Target, a bacterial transcriptional regulator: MVLTRDFKETVKERAARDPAFAKAMLDEAATAFLNGEPHVARLILRDLVNASVGFEALAAQTNRPSKSLHRMLSEKGNPSMDNLAAIFGAVRERLGVSIVAHAVELA

Starting binder, a nanobody: EVQLVESGGGLVQPGRSLTLSCAASGFTISNYIMGWYRQAPGKQRELVAAIFSKLINYADSVKGRFTISRDNAKNSIYLQMNSLRPEDTALYYCAAGKYSPDGAYWGQGTQVTVSS

Structure prediction before any mutation:
Amino acid sequence: MVLTRDFKETVKERAARDPAFAKAMLDEAATAFLNGEPHVARLILRDLVNASVGFEALAAQTNRPSKSLHRMLSEKGNPSMDNLAAIFGAVRERLGVSIVAHAVELA
Amino acid sequence: EVQLVESGGGLVQPGRSLTLSCAASGFTISNYIMGWYRQAPGKQRELVAAIFSKLINYADSVKGRFTISRDNAKNSIYLQMNSLRPEDTALYYCAAGKYSPDGAYWGQGTQVTVSS
Repeated sequence: MVLTRDFKETVKERAARDPAFAKAMLDEAATAFLNGEPHVARLILRDLVNASVGFEALAAQTNRPSKSLHRMLSEKGNPSMDNLAAIFGAVRERLGVSIVAHAVELA
Repeated sequence: EVQLVESGGGLVQPGRSLTLSCAASGFTISNYIMGWYRQAPGKQRELVAAIFSKLINYADSVKGRFTISRDNAKNSIYLQMNSLRPEDTALYYCAAGKYSPDGAYWGQGTQVTVSS
């Protein structure tokens, strides 16, 4: 319980001041989603948005209400593929990166 | 049954190094936030270091001296503690938590004492 809160607070603080760490958070969110952990992906994206972009800017960029984006990225959220793609697109554009995925053999 | 078992604690002189290990059983540490906490007598338990995949963070007091690492094949995490100081004296706990608020596991702790 305390560990999760402590970790999330420390990663948000670092993402706010370290662009390379913010980019690593985006990588981890994409990785979590593609490996079947969408609940982890949503929560990492939520923390990254709070630390870097902000939900008002995300709402403007995606043309979606801020309340809807908060709900989509909540623990119980279930964004559509199009909504999730729009969120990833906005965040990666704001961070100035592209994401490339590569499948690797399971160990 | 879920277990986290710390080892590697001991009595060391200031300036020396020590490596703590934490072996997990009953669950797979991938997808967990893994961390080290410490508690000195009369003080509150504090986070020392935490790792989730490639995301790593440290308490300011240990940054540059301590390194957390993870070995998924051995289902273990480690804490390399360099340049130890008397202020690092504490009971060190391994902890595991999911990125969501569900569930947390704690080890029993391993004592580190830094003294002349």

The site is mostly helical. It takes in the target's N-terminal stretch from Met1 to Arg14, a patch from Phe21 to Glu28, another from Glu37 to Asp47, and Glu75 in a loop. The nanobody meets it with its three binding loops (CDR1, CDR2 and CDR3) and part of its framework. Residues are numbered sequentially along each chain, not by an antibody scheme.

All structures and binding outcomes here are computed predictions, not measurements. Each design is made from the best one so far, called the parent, and compared with it. Substitutions are always in the binder.

Pro101, in CDR3, only grazes target Glu75. What does Pro101Asp do to predicted binding?

Result: It improves it, and this design becomes the parent. The backbone of Asp101 hydrogen-bonds to target Thr4, while binder Arg45 and Asp102 settle against target Met1 and Val2, respectively. Removing proline's ring frees the backbone, which may let the loop fit the target's N-terminus better.

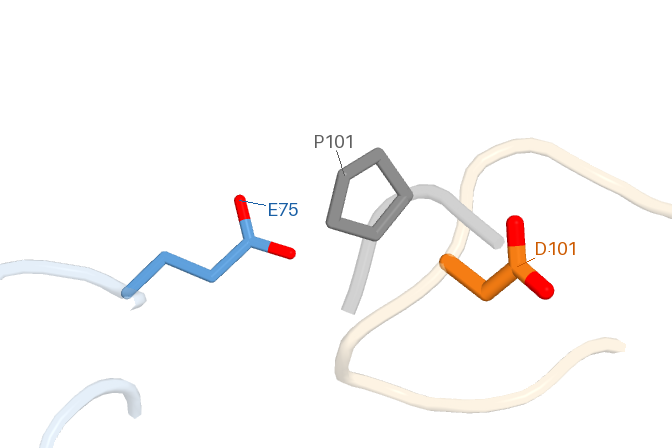
Pro101Asp near target Glu75, with the old side chain gray, the new one orange and the target blue. These views use one predicted model apiece and draw its polar contacts as dashes; a bond that most other predictions lack is treated as absent in the text.

Ile33, in CDR1, lies against target Leu3, Thr4 and Phe7. Is the Ile33Leu design predicted to gain or lose affinity?

Result: It loses predicted affinity, so the parent stays. Of those three target residues, leucine keeps only Phe7. The two side chains are equal in size but branch at different carbons, suggesting that shape matters here as well as hydrophobicity.

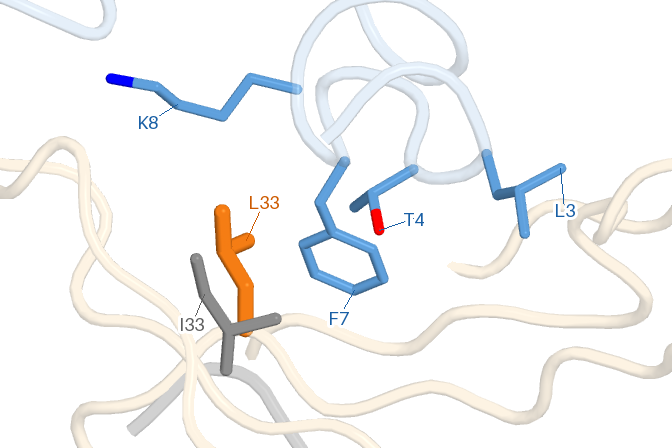
Ile33Leu with target Leu3, Thr4, Phe7 and Lys8.

Asn57, in CDR2, touches target Thr10 and hydrogen-bonds to target Arg14. Which way does modeled binding move with Asn57Val?

Result: Upward, and the substitution is carried forward. Valine keeps target Thr10 and adds Phe7 and Phe21. Target Arg14 loses its hydrogen bonds to both this position and the backbone of binder Ile56, but nonpolar contact with the aromatic rings apparently outweighs them.

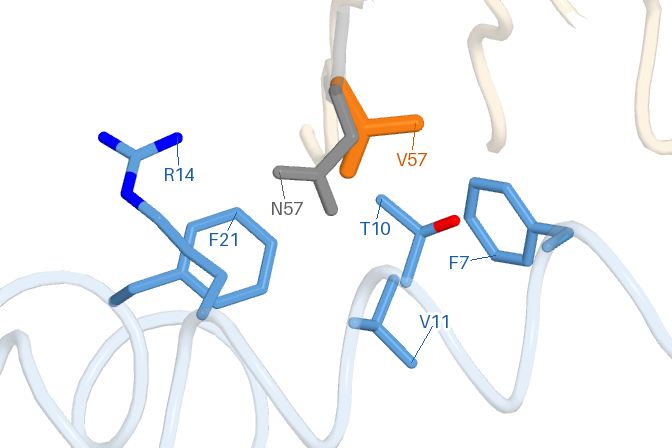
Asn57Val among target Phe7, Thr10, Val11, Arg14 and Phe21.

Tyr99, in CDR3, nestles among target Phe7, Lys8, Val40, Leu43 and Ile44. It hydrogen-bonds to target Asp47 and, through its backbone, to Lys8. How does Tyr99Glu affect predicted binding?

Result: It impairs it severely. Glutamate forms salt bridges with target Lys8 and Arg46 and still touches Leu43, but gives up Phe7, Val40, Ile44 and Asp47. Charge pairing seems a poor replacement for a ring that fills this largely hydrophobic pocket.

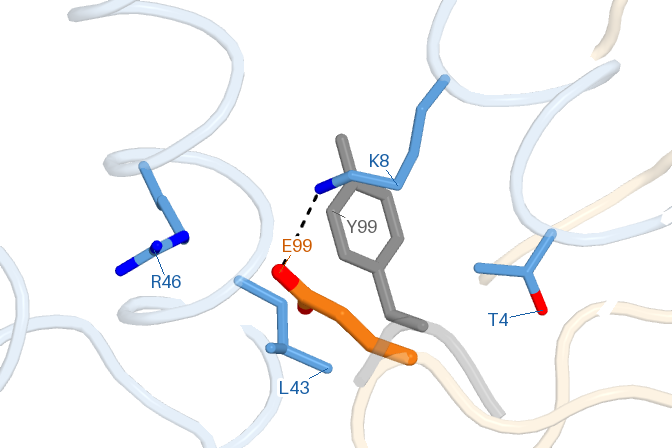
Tyr99Glu with target Thr4, Lys8, Leu43 and Arg46, the parent overlaid on the new pose.

Binder Val57 contacts target Phe7, Thr10 and Phe21. In CDR3, Gly97 skims target Leu3 and Thr4, and Ala104 skims Leu3. Does Val57Ile + Gly97Ala + Ala104Gly gain or lose affinity in the model?

Result: It gains predicted affinity and becomes the parent. Ile57 keeps target Phe7 and Thr10, Ala97 rests on target Met1 and Leu3, and Gly104 just reaches Met1. Binder Tyr37 gains a hydrogen bond to the target's Leu3 backbone, and binder Trp106 meets target Val2. A closer fit around the N-terminus may be the reason, though this design cannot apportion the credit.

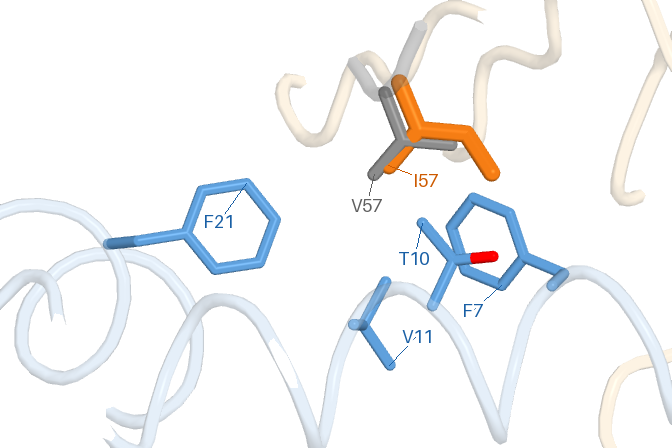
Val57Ile with target Phe7, Thr10, Val11 and Phe21.

In CDR3, Ala97 now touches target Met1 and Leu3, the Lys98 backbone hydrogen-bonds to target Thr4, and Tyr99 fills its pocket. What does Ala97Thr + Lys98Asn + Tyr99His do to computed binding?

Result: It greatly impairs it. Thr97 touches target Leu3 and hydrogen-bonds to Thr4, but Asn98 has no lasting contact and His99 retains only target Leu43. The lost tyrosine contacts are a plausible cause, although the other substitutions may contribute.

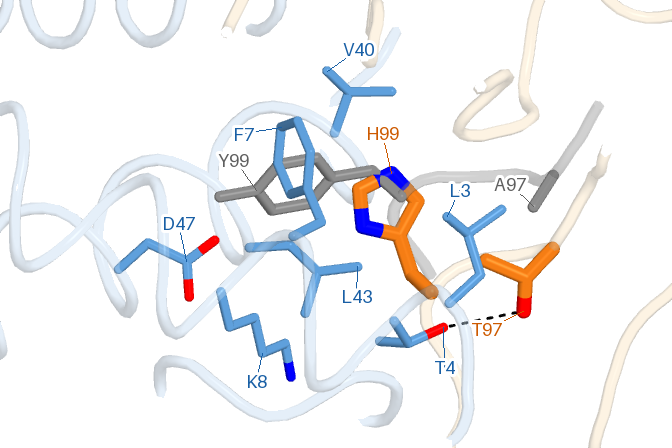
Tyr99His and Ala97Thr with target Leu3, Thr4, Phe7, Leu43 and Asp47.

Binder Ile33 covers target Leu3, Thr4 and Phe7; Ile56, in CDR2, brushes target Arg14 and Phe21; and Ala97 meets target Met1 and Leu3. Where does predicted binding go with Ile33Ala + Ile56Thr + Ala97Gly?

Result: Sharply downward. All three new residues make only glancing contact, and binder Tyr37 loses its hydrogen bond to the target's Leu3 backbone. Together, the smaller side chains probably leave the interface underfilled.

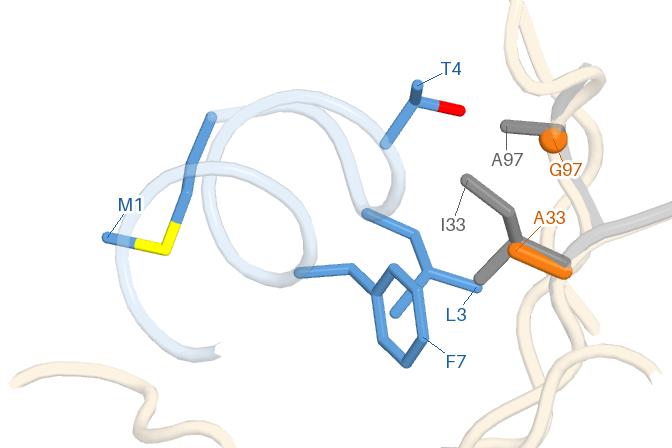
Ile33Ala and Ala97Gly with target Met1, Leu3, Thr4 and Phe7.

Binder Tyr99 holds its ring in the hydrophobic pocket and hydrogen-bonds to target Asp47. How does Tyr99Phe, which removes just the hydroxyl, affect modeled binding?

Result: It impairs it. The ring still contacts target Phe7, Lys8, Val40, Leu43 and Ile44, but the bond to Asp47 is gone. The loss is milder than with glutamate, suggesting that ring and hydroxyl each contribute.

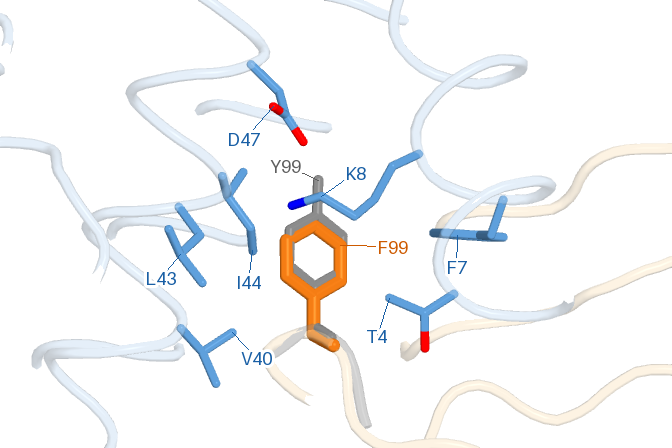
Tyr99Phe among target Phe7, Lys8, Val40, Leu43, Ile44 and Asp47.

Gly35, in CDR1, makes faint contact with target Leu3. Should the Gly35Pro design be expected to gain or lose affinity?

Result: It loses a great deal of predicted affinity. Proline itself still hardly touches target Leu3, but binder Ile33 loses its contact with that residue and binder Tyr37 its hydrogen bond to it. Proline's rigid ring may distort the strand that carries both neighbors.

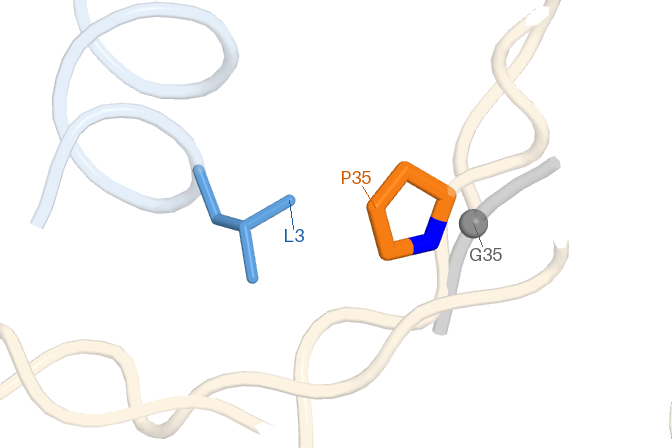
Gly35Pro beside target Leu3.

Binder Ile33 spans target Leu3, Thr4 and Phe7. Which way does computed binding move with Ile33Ala alone?

Result: Far downward. Alanine reaches only target Phe7, and binder Ala97 and Trp106 lose contacts at the target's N-terminus. A methyl group seems too small to support this region. This substitution could by itself account for the drop in the earlier triple that contains it.

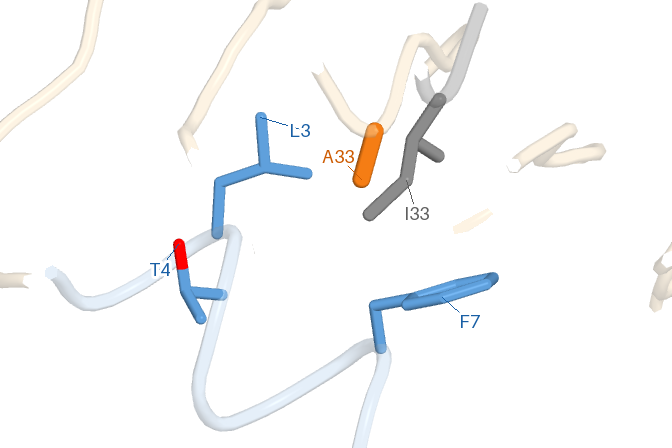
Ile33Ala with target Leu3, Thr4 and Phe7.

Ala96, at the start of CDR3, lightly touches target Met1 and Leu3. What does Ala96Ile do to predicted binding?

Result: It impairs it. Isoleucine merely grazes target Leu3, while binder Tyr37, Ala97 and Trp106 each lose an interaction with the target's first residues. The added bulk appears to disturb its neighbors without supplying useful contact.

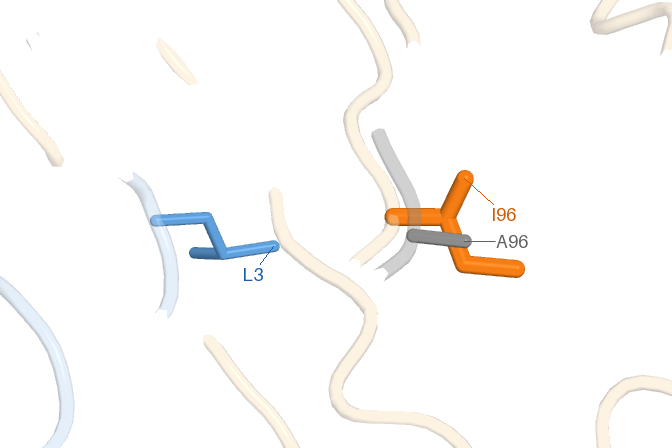
Ala96Ile beside target Leu3.

Binder Ala97 sits against target Met1 and Leu3. Is the Ala97Phe design predicted to gain or lose affinity?

Result: It loses affinity in the model. The ring reaches target Leu3, Thr4 and Phe7, but binder Ile33 loses Leu3 and Thr4, and binder Tyr37 no longer hydrogen-bonds to target Asp6. Phenylalanine probably competes for a surface that Ile33 already covers well.

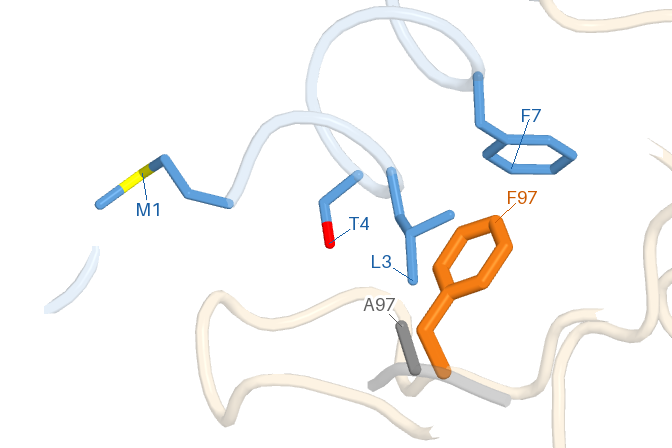
Ala97Phe with target Met1, Leu3, Thr4 and Phe7.

Ser53, in CDR2, hydrogen-bonds to target Glu28. Binder Ile33 contacts target Leu3, Thr4 and Phe7, and binder Ile56 skims target Arg14 and Phe21. Where does modeled binding go with Ile33Val + Ser53Phe + Ile56Asp?

Result: Steeply downward. Val33 loses target Thr4, Phe53 trades the hydrogen bond for contact with target Val40, and Asp56 forms no salt bridge with target Arg14. Either lost interaction could matter, but the effects cannot be separated.

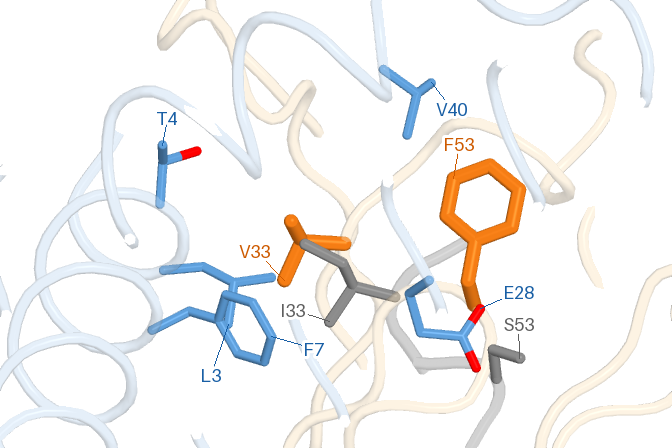
Ile33Val and Ser53Phe with target Leu3, Thr4, Phe7, Glu28 and Val40.

Binder Tyr99 links target Phe7 and Lys8 with Val40, Leu43, Ile44 and Asp47. How does Tyr99Gln, bringing a neutral polar side chain, affect predicted binding?

Result: It impairs it greatly. Glutamine hydrogen-bonds to target Lys8 and lies against only Lys8 and Leu43. As with glutamate, binder Leu55 also slips off target Phe21 and Ala24. The resemblance points to the missing ring, more than charge, as the problem.

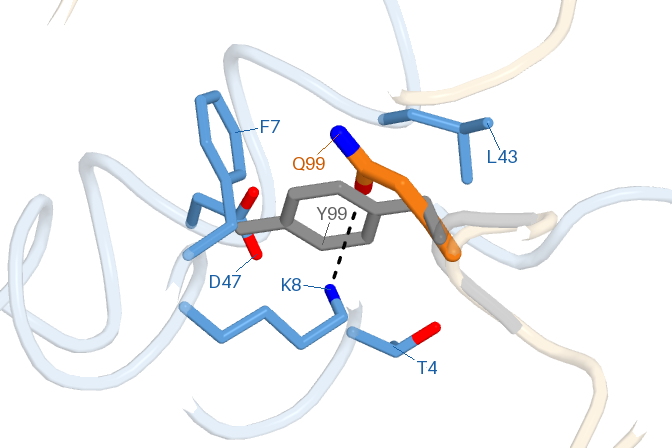
Tyr99Gln with target Thr4, Phe7, Lys8, Leu43 and Asp47, the parent overlaid on the new pose.

Ser100, in CDR3, sits just within reach of target His39, Leu43 and Glu75. Does the Ser100Met design gain or lose computed affinity?

Result: It is predicted to lose affinity. Methionine makes fuller contact with all three target residues, and nothing is visibly lost elsewhere, so the contacts do not explain the decline.

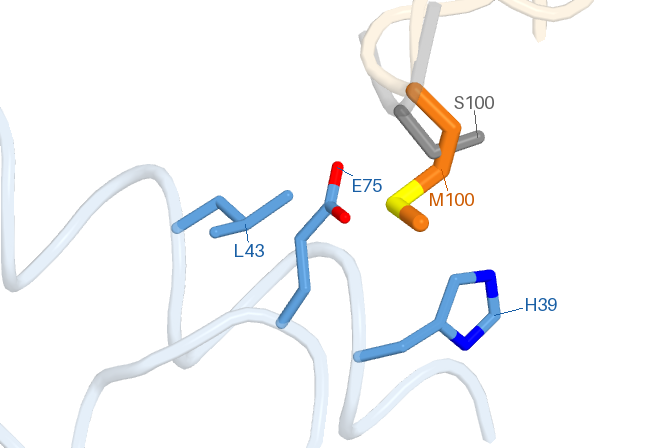
Ser100Met with target His39, Leu43 and Glu75.

Binder Ile33 rests on target Leu3, Thr4 and Phe7, Ile56 brushes target Arg14 and Phe21, and Tyr99 bonds to target Asp47 from its pocket. Which way does predicted binding move with Ile33Leu + Ile56Ala + Tyr99Phe?

Result: Far downward, and the binder shifts on the target. Leu33 keeps only target Phe7, and Phe99 leaves its hydrophobic partners to lie against target Asp47. The backbones of Ala56 and Phe99 gain hydrogen bonds to target Arg14 and Lys8, respectively. Ile33Leu and Tyr99Phe are each unfavorable alone, so their costs may compound.

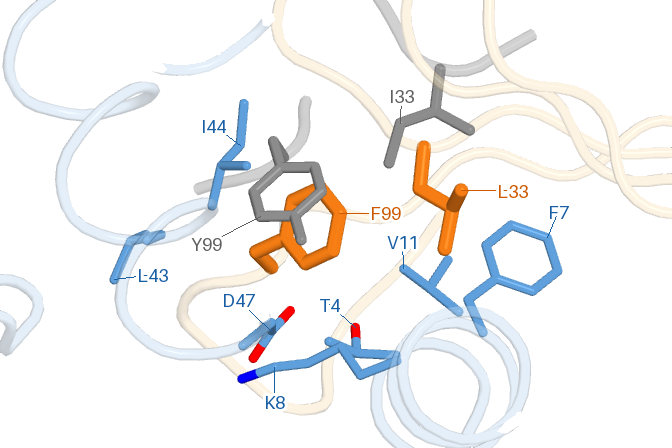
Tyr99Phe and Ile33Leu with target Thr4, Phe7, Lys8, Leu43 and Asp47.

The parent's Ile33 touches target Leu3, Thr4 and Phe7. What does the much larger side chain of Ile33Trp do to modeled binding?

Result: It severely impairs it. Tryptophan contacts target Phe7 and Val11, the binder changes position, and binder Phe52 and Ile57 both come off target Phe7. With smaller, larger and differently branched residues all faring worse, this space seems closely matched to isoleucine.

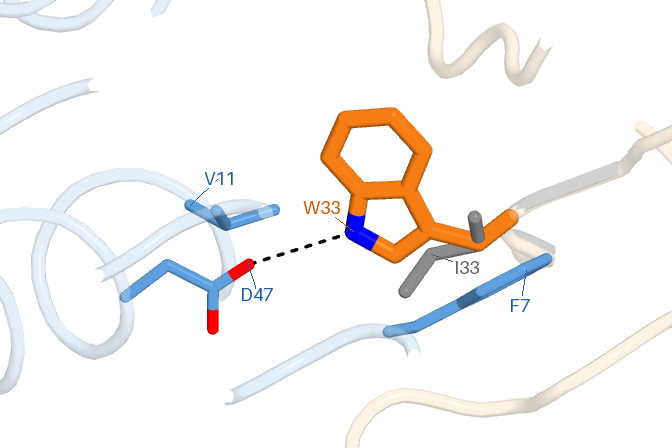
Ile33Trp with target Phe7, Val11 and Asp47, the parent overlaid on the new pose.

Binder Ala97 contacts target Met1 and Leu3. Is Ala97Gly, which restores the starting residue, expected to gain or lose affinity?

Result: Neither; predicted affinity is about the same, and the parent keeps alanine. Glycine only skims target Met1, Leu3 and Thr4. The methyl group thus seems to add little, suggesting that the earlier three-part gain owes more to Val57Ile, Ala104Gly or both.

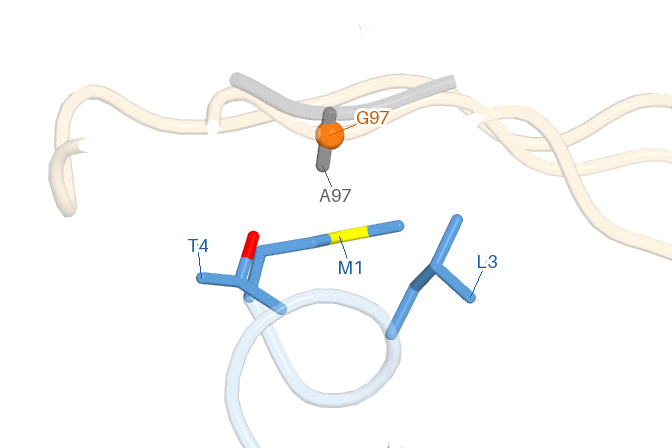
Ala97Gly with target Met1, Leu3 and Thr4.

Binder Ile56 grazes target Arg14 and Phe21, Ala97 meets target Met1 and Leu3, and Tyr99 occupies its pocket, bonded to target Asp47. Where does computed binding go with Ile56Thr + Ala97Gly + Tyr99Phe?

Result: Sharply downward. The Thr56 backbone hydrogen-bonds to target Arg14, but Gly97 makes little contact and Phe99 loses target Val40 and Asp47. The drop exceeds that of Tyr99Phe alone, so Ile56Thr or the combination probably carries a further cost.

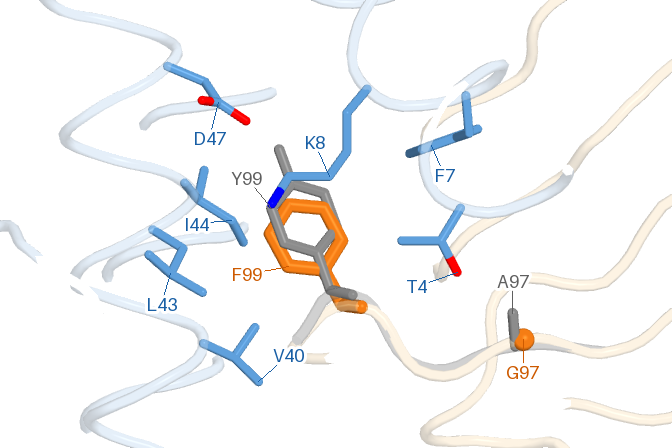
Tyr99Phe and Ala97Gly with target Thr4, Phe7, Val40, Leu43 and Asp47.

The best design overall is the one made by Val57Ile + Gly97Ala + Ala104Gly. It differs from the starting nanobody by Asn57Ile + Gly97Ala + Pro101Asp + Ala104Gly and is predicted to bind far better, with a confidently modeled interface.

Its sequence: EVQLVESGGGLVQPGRSLTLSCAASGFTISNYIMGWYRQAPGKQRELVAAIFSKLIIYADSVKGRFTISRDNAKNSIYLQMNSLRPEDTALYYCAAAKYSDDGGYWGQGTQVTVSS

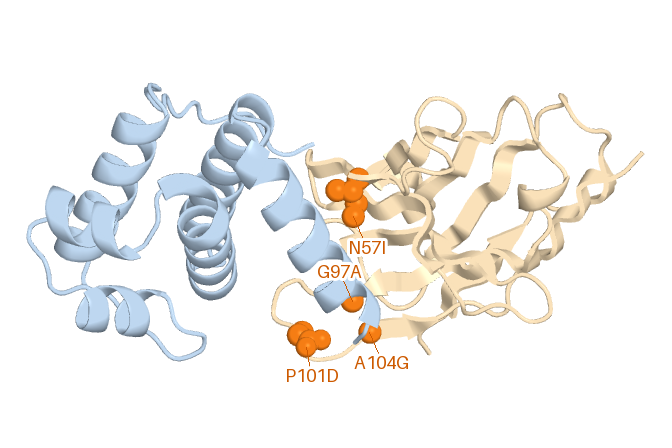
The final complex, with the target pale blue, the binder pale orange and side chains that differ from the start as orange spheres.

Against this target, the predictions favor a binder that surrounds target Phe7 with well-fitted hydrophobic side chains and holds the N-terminus around Leu3. On the binder, that means isoleucine at 33, a branched nonpolar residue such as valine or isoleucine at 57, and tyrosine at 99, whose ring fills the pocket while its hydroxyl reaches target Asp47. Aspartate is preferred to proline at 101, and either alanine or glycine suits 97. Binder Tyr37, Phe52, Ser53, Leu55 and Trp106 also support the modeled interface, though none is tested alone.

The predictions argue against proline at binder position 35, added bulk at 96, 97 or 100, and trading the ring at 99 for polar contacts. They favor preserving the fit of Ile33 and Tyr99 over adding contacts at their expense.